Trp112 stood out as the only tryptophan in a phenylalanine-rich site on our target, bacterial coenzyme PQQ synthesis protein D (PqqD). All structures and binding outcomes here were computed, and none was measured.

The target sequence was: MKNKTKTRKLSANYMDIVFIKNADIQWRVKENGIVEVDMVNKGFFNSIAQKFFHRPRVSHIALDKYGTTLWLALDGTATVNDVLEKMKEAFPEEQDKMLNRVVQFLTTLESWKFISR

The starting 68-residue minibinder was: DEEDEEDELYPSSLNVYMAVFKLFESLKDEKKKIEAVELFERLQRMQAEGKSTEEMYKEYKKEKKRLQ

Predicted structure:
Amino acid sequence: MKNKTKTRKLSANYMDIVFIKNADIQWRVKENGIVEVDMVNKGFFNSIAQKFFHRPRVSHIALDKYGTTLWLALDGTATVNDVLEKMKEAFPEEQDKMLNRVVQFLTTLESWKFISR
Amino acid sequence: DEEDEEDELYPSSLNVYMAVFKLFESLKDEKKKIEAVELFERLQRMQAEGKSTEEMYKEYKKEKKRLQ
């Protein structure tokens, strides 16, 4: 079986990167403690959402408990390693999986321009 | 069997929503694009109802297969 799996490789200094939240991203901590992030819907997606589903131009995206903890750990000075340690402290029963979860979430945030390095 | 090779994927709510947006961009048929926007809204309702990220991801995968 030939699967072309794209294996994510970490650069030699990835753990030292300090990711910065994009200042244009509006967000808040909801009363239940979950972070909600505003995503501006653009283009044809927005036209359909407004016309057919009566949705506002802005989608309010609720993060889950892992995304919330990670987002709040990004304080402008925390390295990836600092974020990883905070995640391990918050979710001690999941430590073995935490590096992969952190890298995956940061990659998603970066690719959609919620954060930058 | 052409699969999404997201080995070691630990779904987050954000990942699911971004995957729906990528699905929307990939569809050419306008009716299917409308269905992808409906999926996005349905996932938000599921999350508000307390459904897990895993349940949301399962719904996304089902609809991705149907729409493609």
């Amino acid at each position: 079986m030939k699967n072309k799996t794209k294996t994510r490789k970490l650069s030699a200094n990835y753990m030292d990167i300090v990711f910065i939240k994009n200042a244009d991203i509006q967000w808040r901590v909801k009363e239940n403690g979950i972070v909600e992030v505003d995503m501006v819907n653009k283009g044809f997606f927005n036209s359909i959402a407004q016309k057919f589903f009566h949705r506002p131009r802005v989608s309010h995206i609720a993060l889950d408990k892992y995304g919330t903890t990670l987002w709040l750990a990004l304080d402008g000075t925390a390295t990836v390693n600092d974020v990883l340690e905070k995640m391990k402290e918050a979710f001690p029963e999941e430590q073995d999986k935490m590096l992969n979860r952190v890298v995956q979430f940061l990659t998603t945030l970066e690719s959609w321009k919620f954060i930058s390095r | 069997d052409e699969e999404d090779e997201e080995d070691e994927l630990y779904p987050s709510s954000l990942n699911v929503y971004m995957a729906v947006f990528k699905l929307f961009e990939s569809l050419k048929d306008e009716k299917k694009k409308i269905e992808a926007v409906e999926l996005f809204e349905r996932l938000q309702r599921m999350q508000a109802e307390g459904k897990s990220t895993e349940e949301m991801y399962k719904e996304y995968k089902k609809e991705k297969k149907r729409l493609q």

The binder's first helix lay against target residues including Phe105, Thr108 and Trp112, while its second met Phe44, Phe45, Phe53 and Arg55. Each design mutated the reference, the best binder so far, and was compared with it.

The E3I and Y10K variant underperformed the reference in predicted binding. In the binder's opening loop, Ile3 found new contacts, including the target's Arg8 and Leu10. Lys10, however, only grazed the target's Arg101, where tyrosine had rested against Lys97, Asn100 and Arg101. Losing that ring may have outweighed the gain, and we kept the starting design.

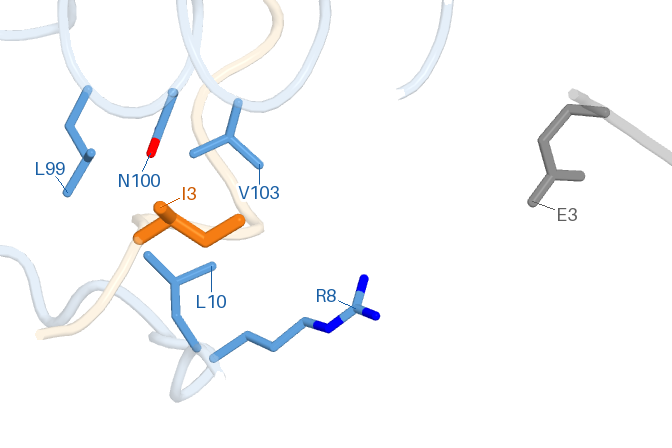
E3I near target Arg8, Leu10 and Val103, with the old side chain gray (overlaid on the new pose), the new one orange and target residues blue. The close-ups each come from a single predicted structure, whose polar contacts are dashed; the discussion ignores those that don't recur across predictions.

V37Y appeared beneficial to predicted binding and became the reference. In the binder's second helix, tyrosine touched the same target residues as valine: Phe45, Ile48, Ala49 and Phe53. The larger ring perhaps filled this hydrophobic patch better, although a few contacts elsewhere were lost.

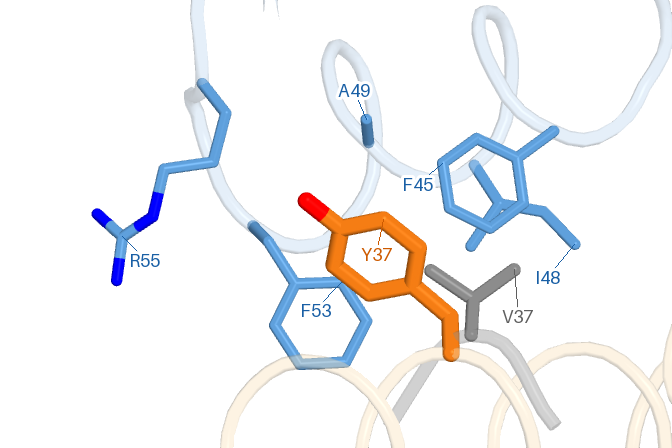
V37Y beside target Phe45, Ile48, Ala49 and Phe53.

Next came I34L, Q44L and T53Y: a much worse binder by prediction, and we set it aside. Binder Leu34 kept the target's Phe52 but lost Ile48 and Phe53. Binder Leu44 touched target Ser59 but could not repeat glutamine's hydrogen bond to the His60 backbone, and the new third-helix tyrosine found no steady partner. The salt bridge from binder Glu41 to target Arg55 also vanished, leaving several possible causes.

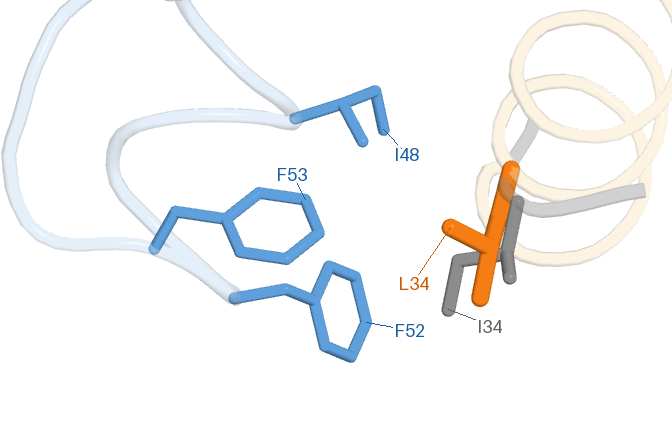
I34L with target Ile48, Phe52 and Phe53.

We checked P11Y, M18K and F24L in silico; they looked like a downgrade and were dropped. The binder's new loop tyrosine gained contacts, including a hydrogen bond to target Asn100. In the first helix, Lys18 still touched the target's Trp112, but Leu24 no longer reached its Ile48. Binder Tyr37 also lost target Ala49 and Phe53, so poorer hydrophobic packing may have cancelled the loop's gains.

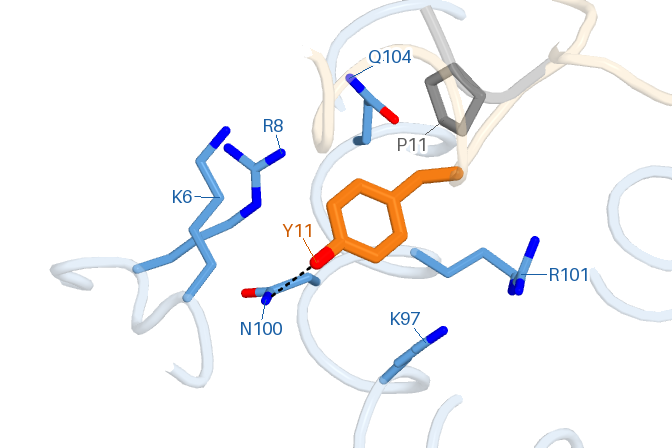
P11Y near target Lys97, Asn100, Arg101 and Gln104.

For F21M, the predicted binding outlook was strongly negative, and the phenylalanine stayed. From the binder's first helix, its ring had spanned the target's Met39, Phe45 and Trp112, whereas methionine reached only Trp112. This lone mutation suggested that a flexible chain was a poor substitute for a broad, nonpolar ring here.

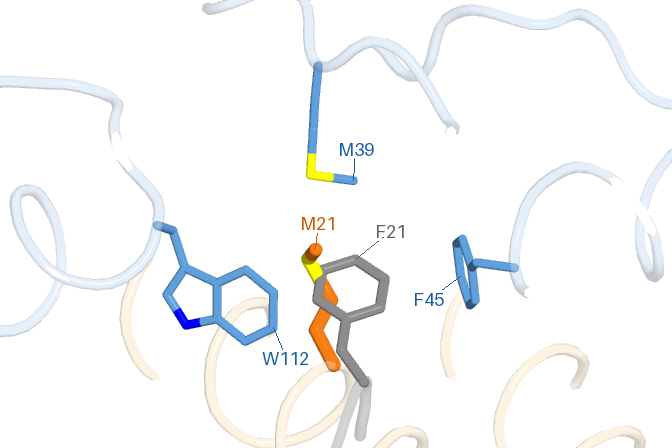
F21M among target Met39, Phe45 and Trp112.

Per the model, F24Y, E30I and T53R probably impaired recognition of the target, so the reference stood. Binder Tyr24 gained a hydrogen bond to the target's Phe45 backbone but lost Phe44, which binder Ile30 now touched. Binder Arg53 sat close to target Arg101, and repulsion between these positive charges may have contributed.

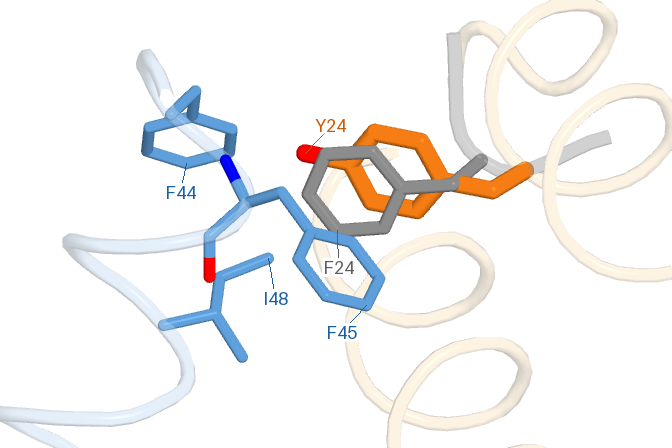
F24Y against target Phe44, Phe45 and Ile48.

The F21Y and Q44S variant fell far below the reference in predicted binding and was discarded. Both binder positions had engaged the target, one by aromatic packing and the other by a hydrogen bond to the His60 backbone. The variant could not be placed reliably, so its contacts offered no explanation.

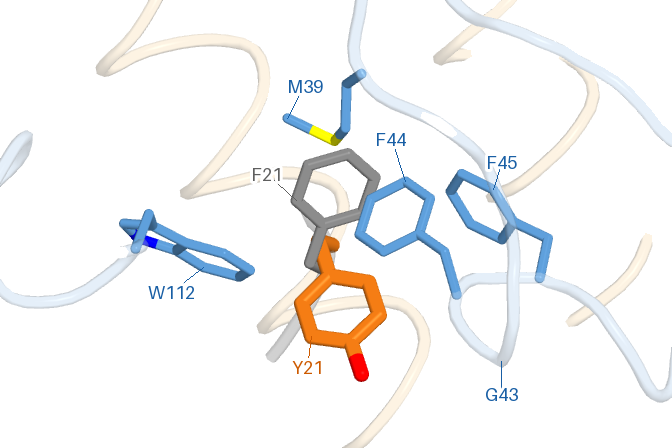
F21Y with target Met39, Phe45 and Trp112.

L14F with E38V appeared favorable for modelled binding, and both were carried forward. In the binder's first helix, Phe14 kept leucine's contacts with target Phe105, Thr108 and Leu109 and added Leu63 and Phe114. Binder Val38 only brushed target Phe53, which glutamate had leaned on. Better filling of the hydrophobic pocket seemed the likelier explanation, though neither mutation was tested alone.

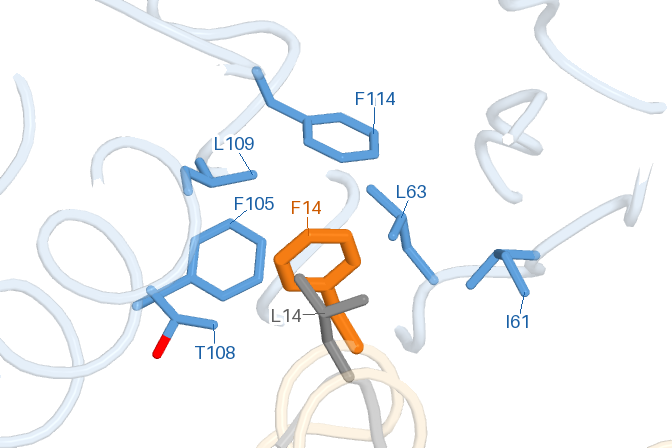
L14F among target Leu63, Phe105, Thr108, Leu109 and Phe114.

Then came L9I and Q47E: a far poorer binder in the prediction, and neither was kept. Binder position 9 lost only a marginal contact, but Gln47 had donated a hydrogen bond to the target's Ala62 backbone, which a charged glutamate cannot do. Binder Ser13 also lost its hydrogen bonds to target Asp64, suggesting a wider disturbance of this polar edge.

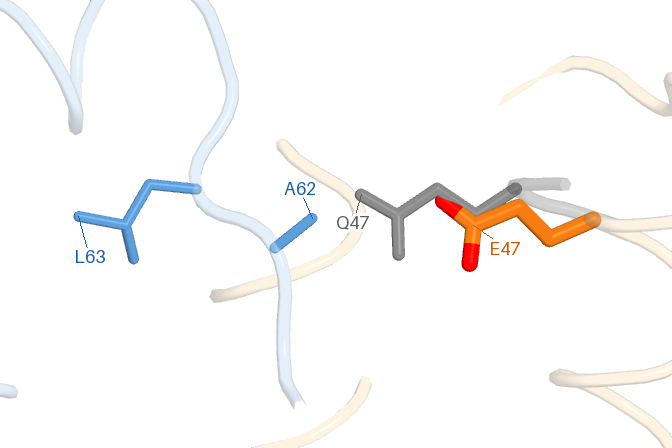
Q47E beside target Ala62 and Leu63.

Checked computationally, E3Q, M18R and E30D looked like a major downgrade and went no further. Binder position 3 still had no steady partner, and position 30 still touched target Phe44. Binder Arg18 gained a hydrogen bond to target Ser111 but lost methionine's contact with Met39. A positive charge may have suited this largely nonpolar spot poorly.

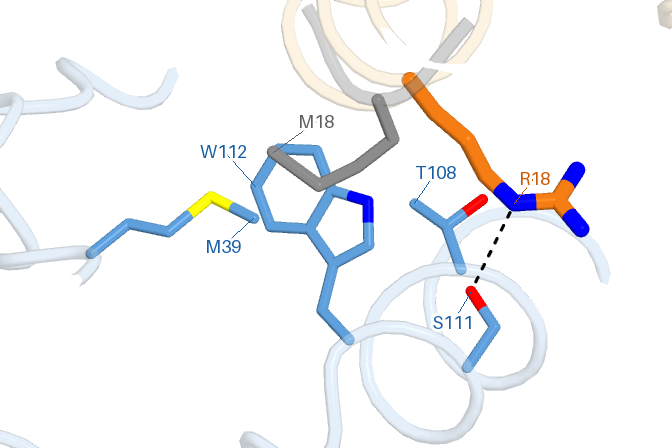
M18R near target Met39, Thr108, Ser111 and Trp112.

With E5Q and E41Y, the computed outlook was sharply negative, and the reference held. The loop mutation removed only a faint contact. Binder Glu41, however, had touched target Phe53 and formed a salt bridge with Arg55, while tyrosine merely lay against Arg55. The lost charge pairing was the likelier cause.

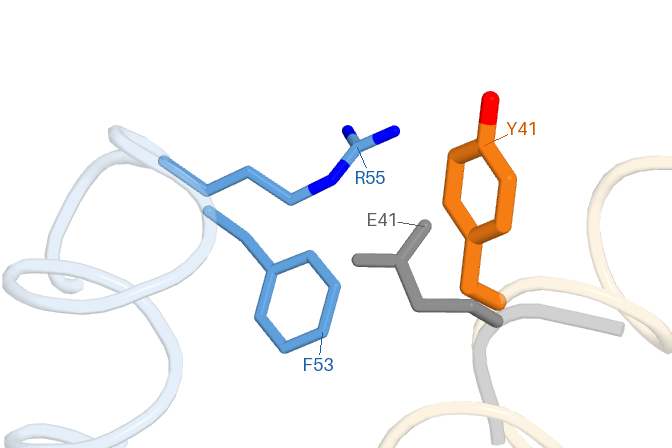
E41Y with target Phe53 and Arg55.

According to the model, E6Q, P11W and N15D probably enhanced recognition, and this design became the reference. In the binder's loop, Gln6 just reached target Lys6, and Trp11 settled against target Gln104, which proline had only skimmed. Where asparagine had simply touched target Thr108, binder Asp15 hydrogen-bonded to both Thr108 and Gln104. Binder Tyr10 also gained a hydrogen bond to target Asn100, so the benefit may have been shared.

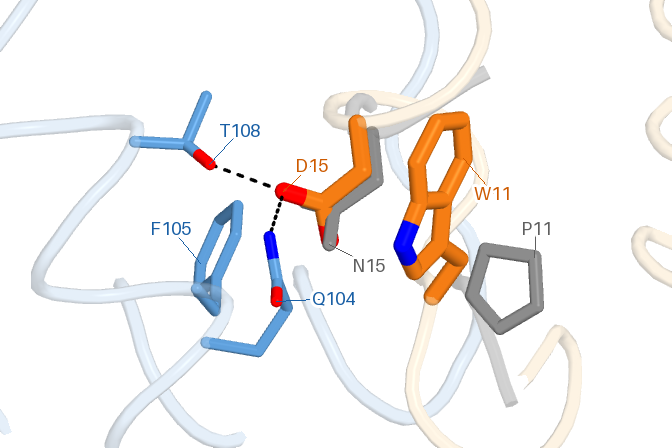
N15D and P11W near target Gln104, Phe105 and Thr108.

The F40I, E41I and Q47H variant trailed the reference badly in predicted binding and was not retained. Binder Ile40 kept target Phe45 but lost Ser59 and Ile61. Binder Ile41 gave up the salt bridge to target Arg55, and binder His47 touched target Ala62 without the backbone hydrogen bond. Any of these second-helix losses could have mattered.

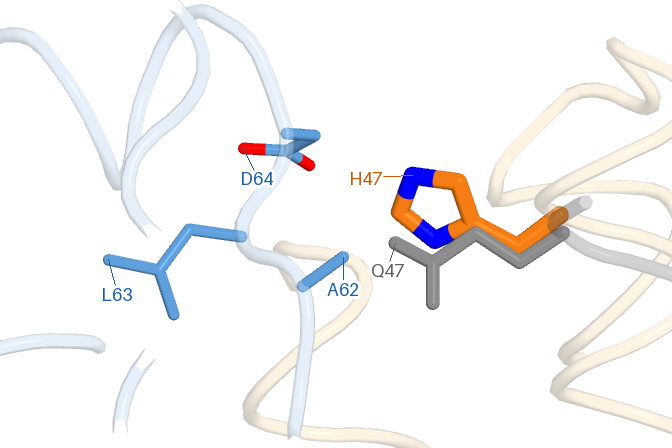
Q47H beside target Ala62, Leu63 and Asp64.

Q6E, W11Y and D15N appeared detrimental to predicted binding, leaving the reference unchanged. Binder Glu6 had no steady contact, and binder Tyr11 only grazed the target. Binder Asn15 kept the hydrogen bond to target Thr108 but lost the one to Gln104. A looser hold on that glutamine plausibly explained the decline.

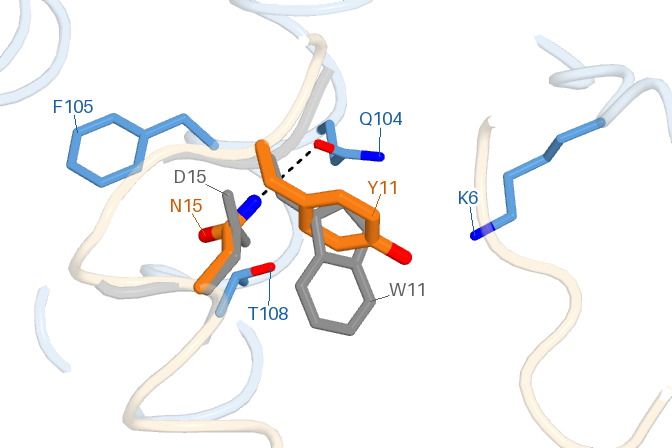
D15N and W11Y near target Gln104, Phe105 and Thr108.

We then had Y10F and W11Y: a weaker predicted binder, which we left behind. Without a hydroxyl, binder Phe10 made no hydrogen bond to target Asn100, and it also lost Arg101. Binder Tyr11 still rested on target Gln104, but binder Asp15 let go of it, hinting that these neighbors worked together.

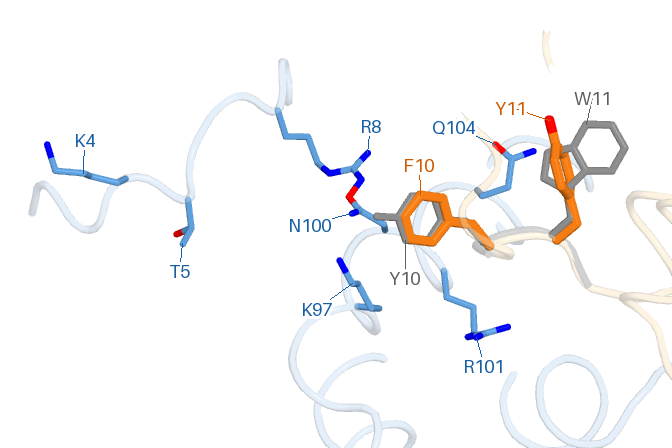
Y10F and W11Y near target Lys97, Asn100, Arg101 and Gln104.

Evaluated in silico, Y10K with S13G looked like a steep downgrade and was not adopted. Binder Lys10 lost tyrosine's contacts with target Lys97, Asn100 and Arg101, bringing a positive charge to an already basic patch. Binder Gly13 kept a main-chain hydrogen bond to target Asp64 but lacked serine's bonds to the Ala62 and Asp64 backbone. Both mutations probably loosened this region.

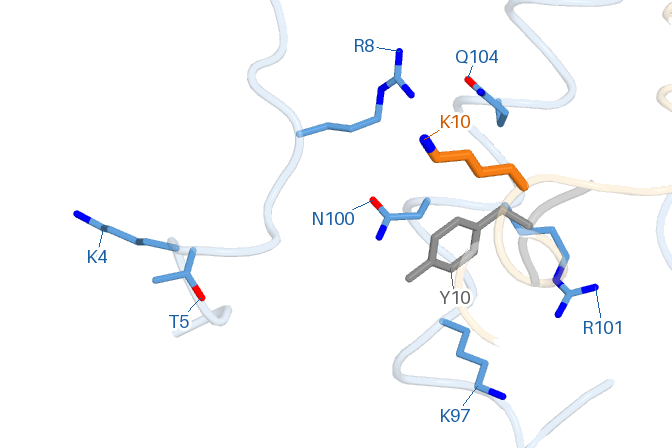
Y10K near target Lys97, Asn100, Arg101 and Gln104.

For D15N and F21Y, the modelled outlook was very negative, and we kept the reference. Binder Asn15 lost both of aspartate's hydrogen bonds, and binder Tyr10 slipped off target Lys97 and Asn100. Binder Tyr21 retained all of phenylalanine's partners, so contacts revealed no penalty there, though its hydroxyl may have been costly in nonpolar surroundings.

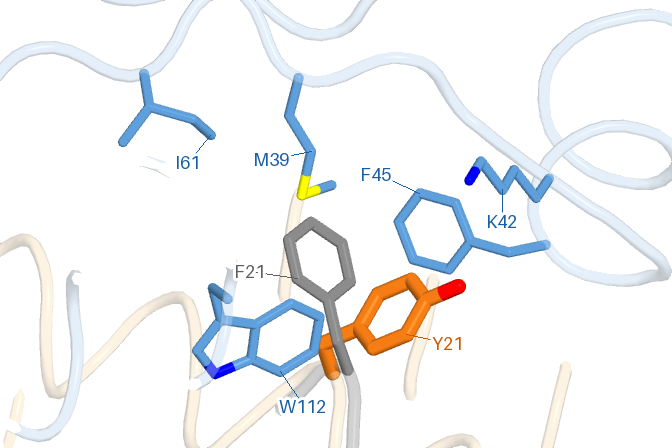
F21Y among target Met39, Phe45 and Trp112.

The best design overall carried E6Q, P11W, L14F, N15D, V37Y and E38V. It had a confidently modelled interface and was predicted to bind far better than the start.

Its sequence was: DEEDEQDELYWSSFDVYMAVFKLFESLKDEKKKIEAYVLFERLQRMQAEGKSTEEMYKEYKKEKKRLQ

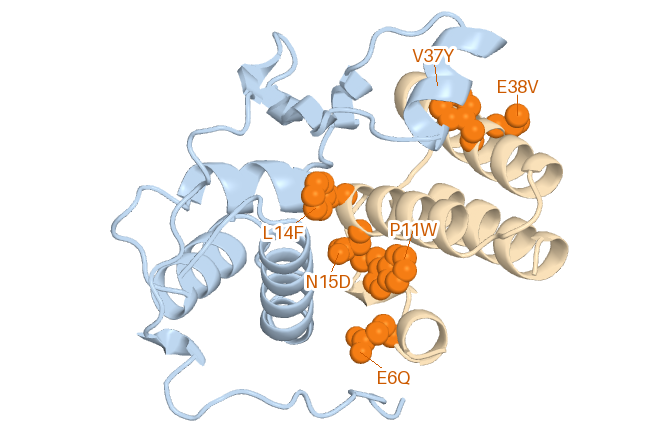
The final complex, with the target pale blue, the binder pale orange and the mutated side chains as orange spheres.

So what did this target want? The predictions favored an aromatic core on the binder: Phe14 near target Phe105 and Phe114, Phe21 between target Phe45 and Trp112, and Phe24, Tyr37 and Phe40 around target Phe45, supported by the binder's nonpolar Met18 and Ile34.

Around that core, they favored matched polar groups. Binder Ser13, Gln44 and Gln47 bonded to the target backbone from His60 to Asp64, and binder Glu41 paired with target Arg55. Binder Tyr10, Trp11 and Asp15 held the target helix bearing Asn100, Gln104 and Thr108.

The predictions disfavored designs that shrank the core rings, added a hydroxyl at binder position 21 or 24, put positive charge at 10, 18 or 53, or gave up those polar links. Most mutations came in groups, so only the preferences for tyrosine over valine at 37 and phenylalanine over methionine at 21 were established in isolation, and those too were predictions.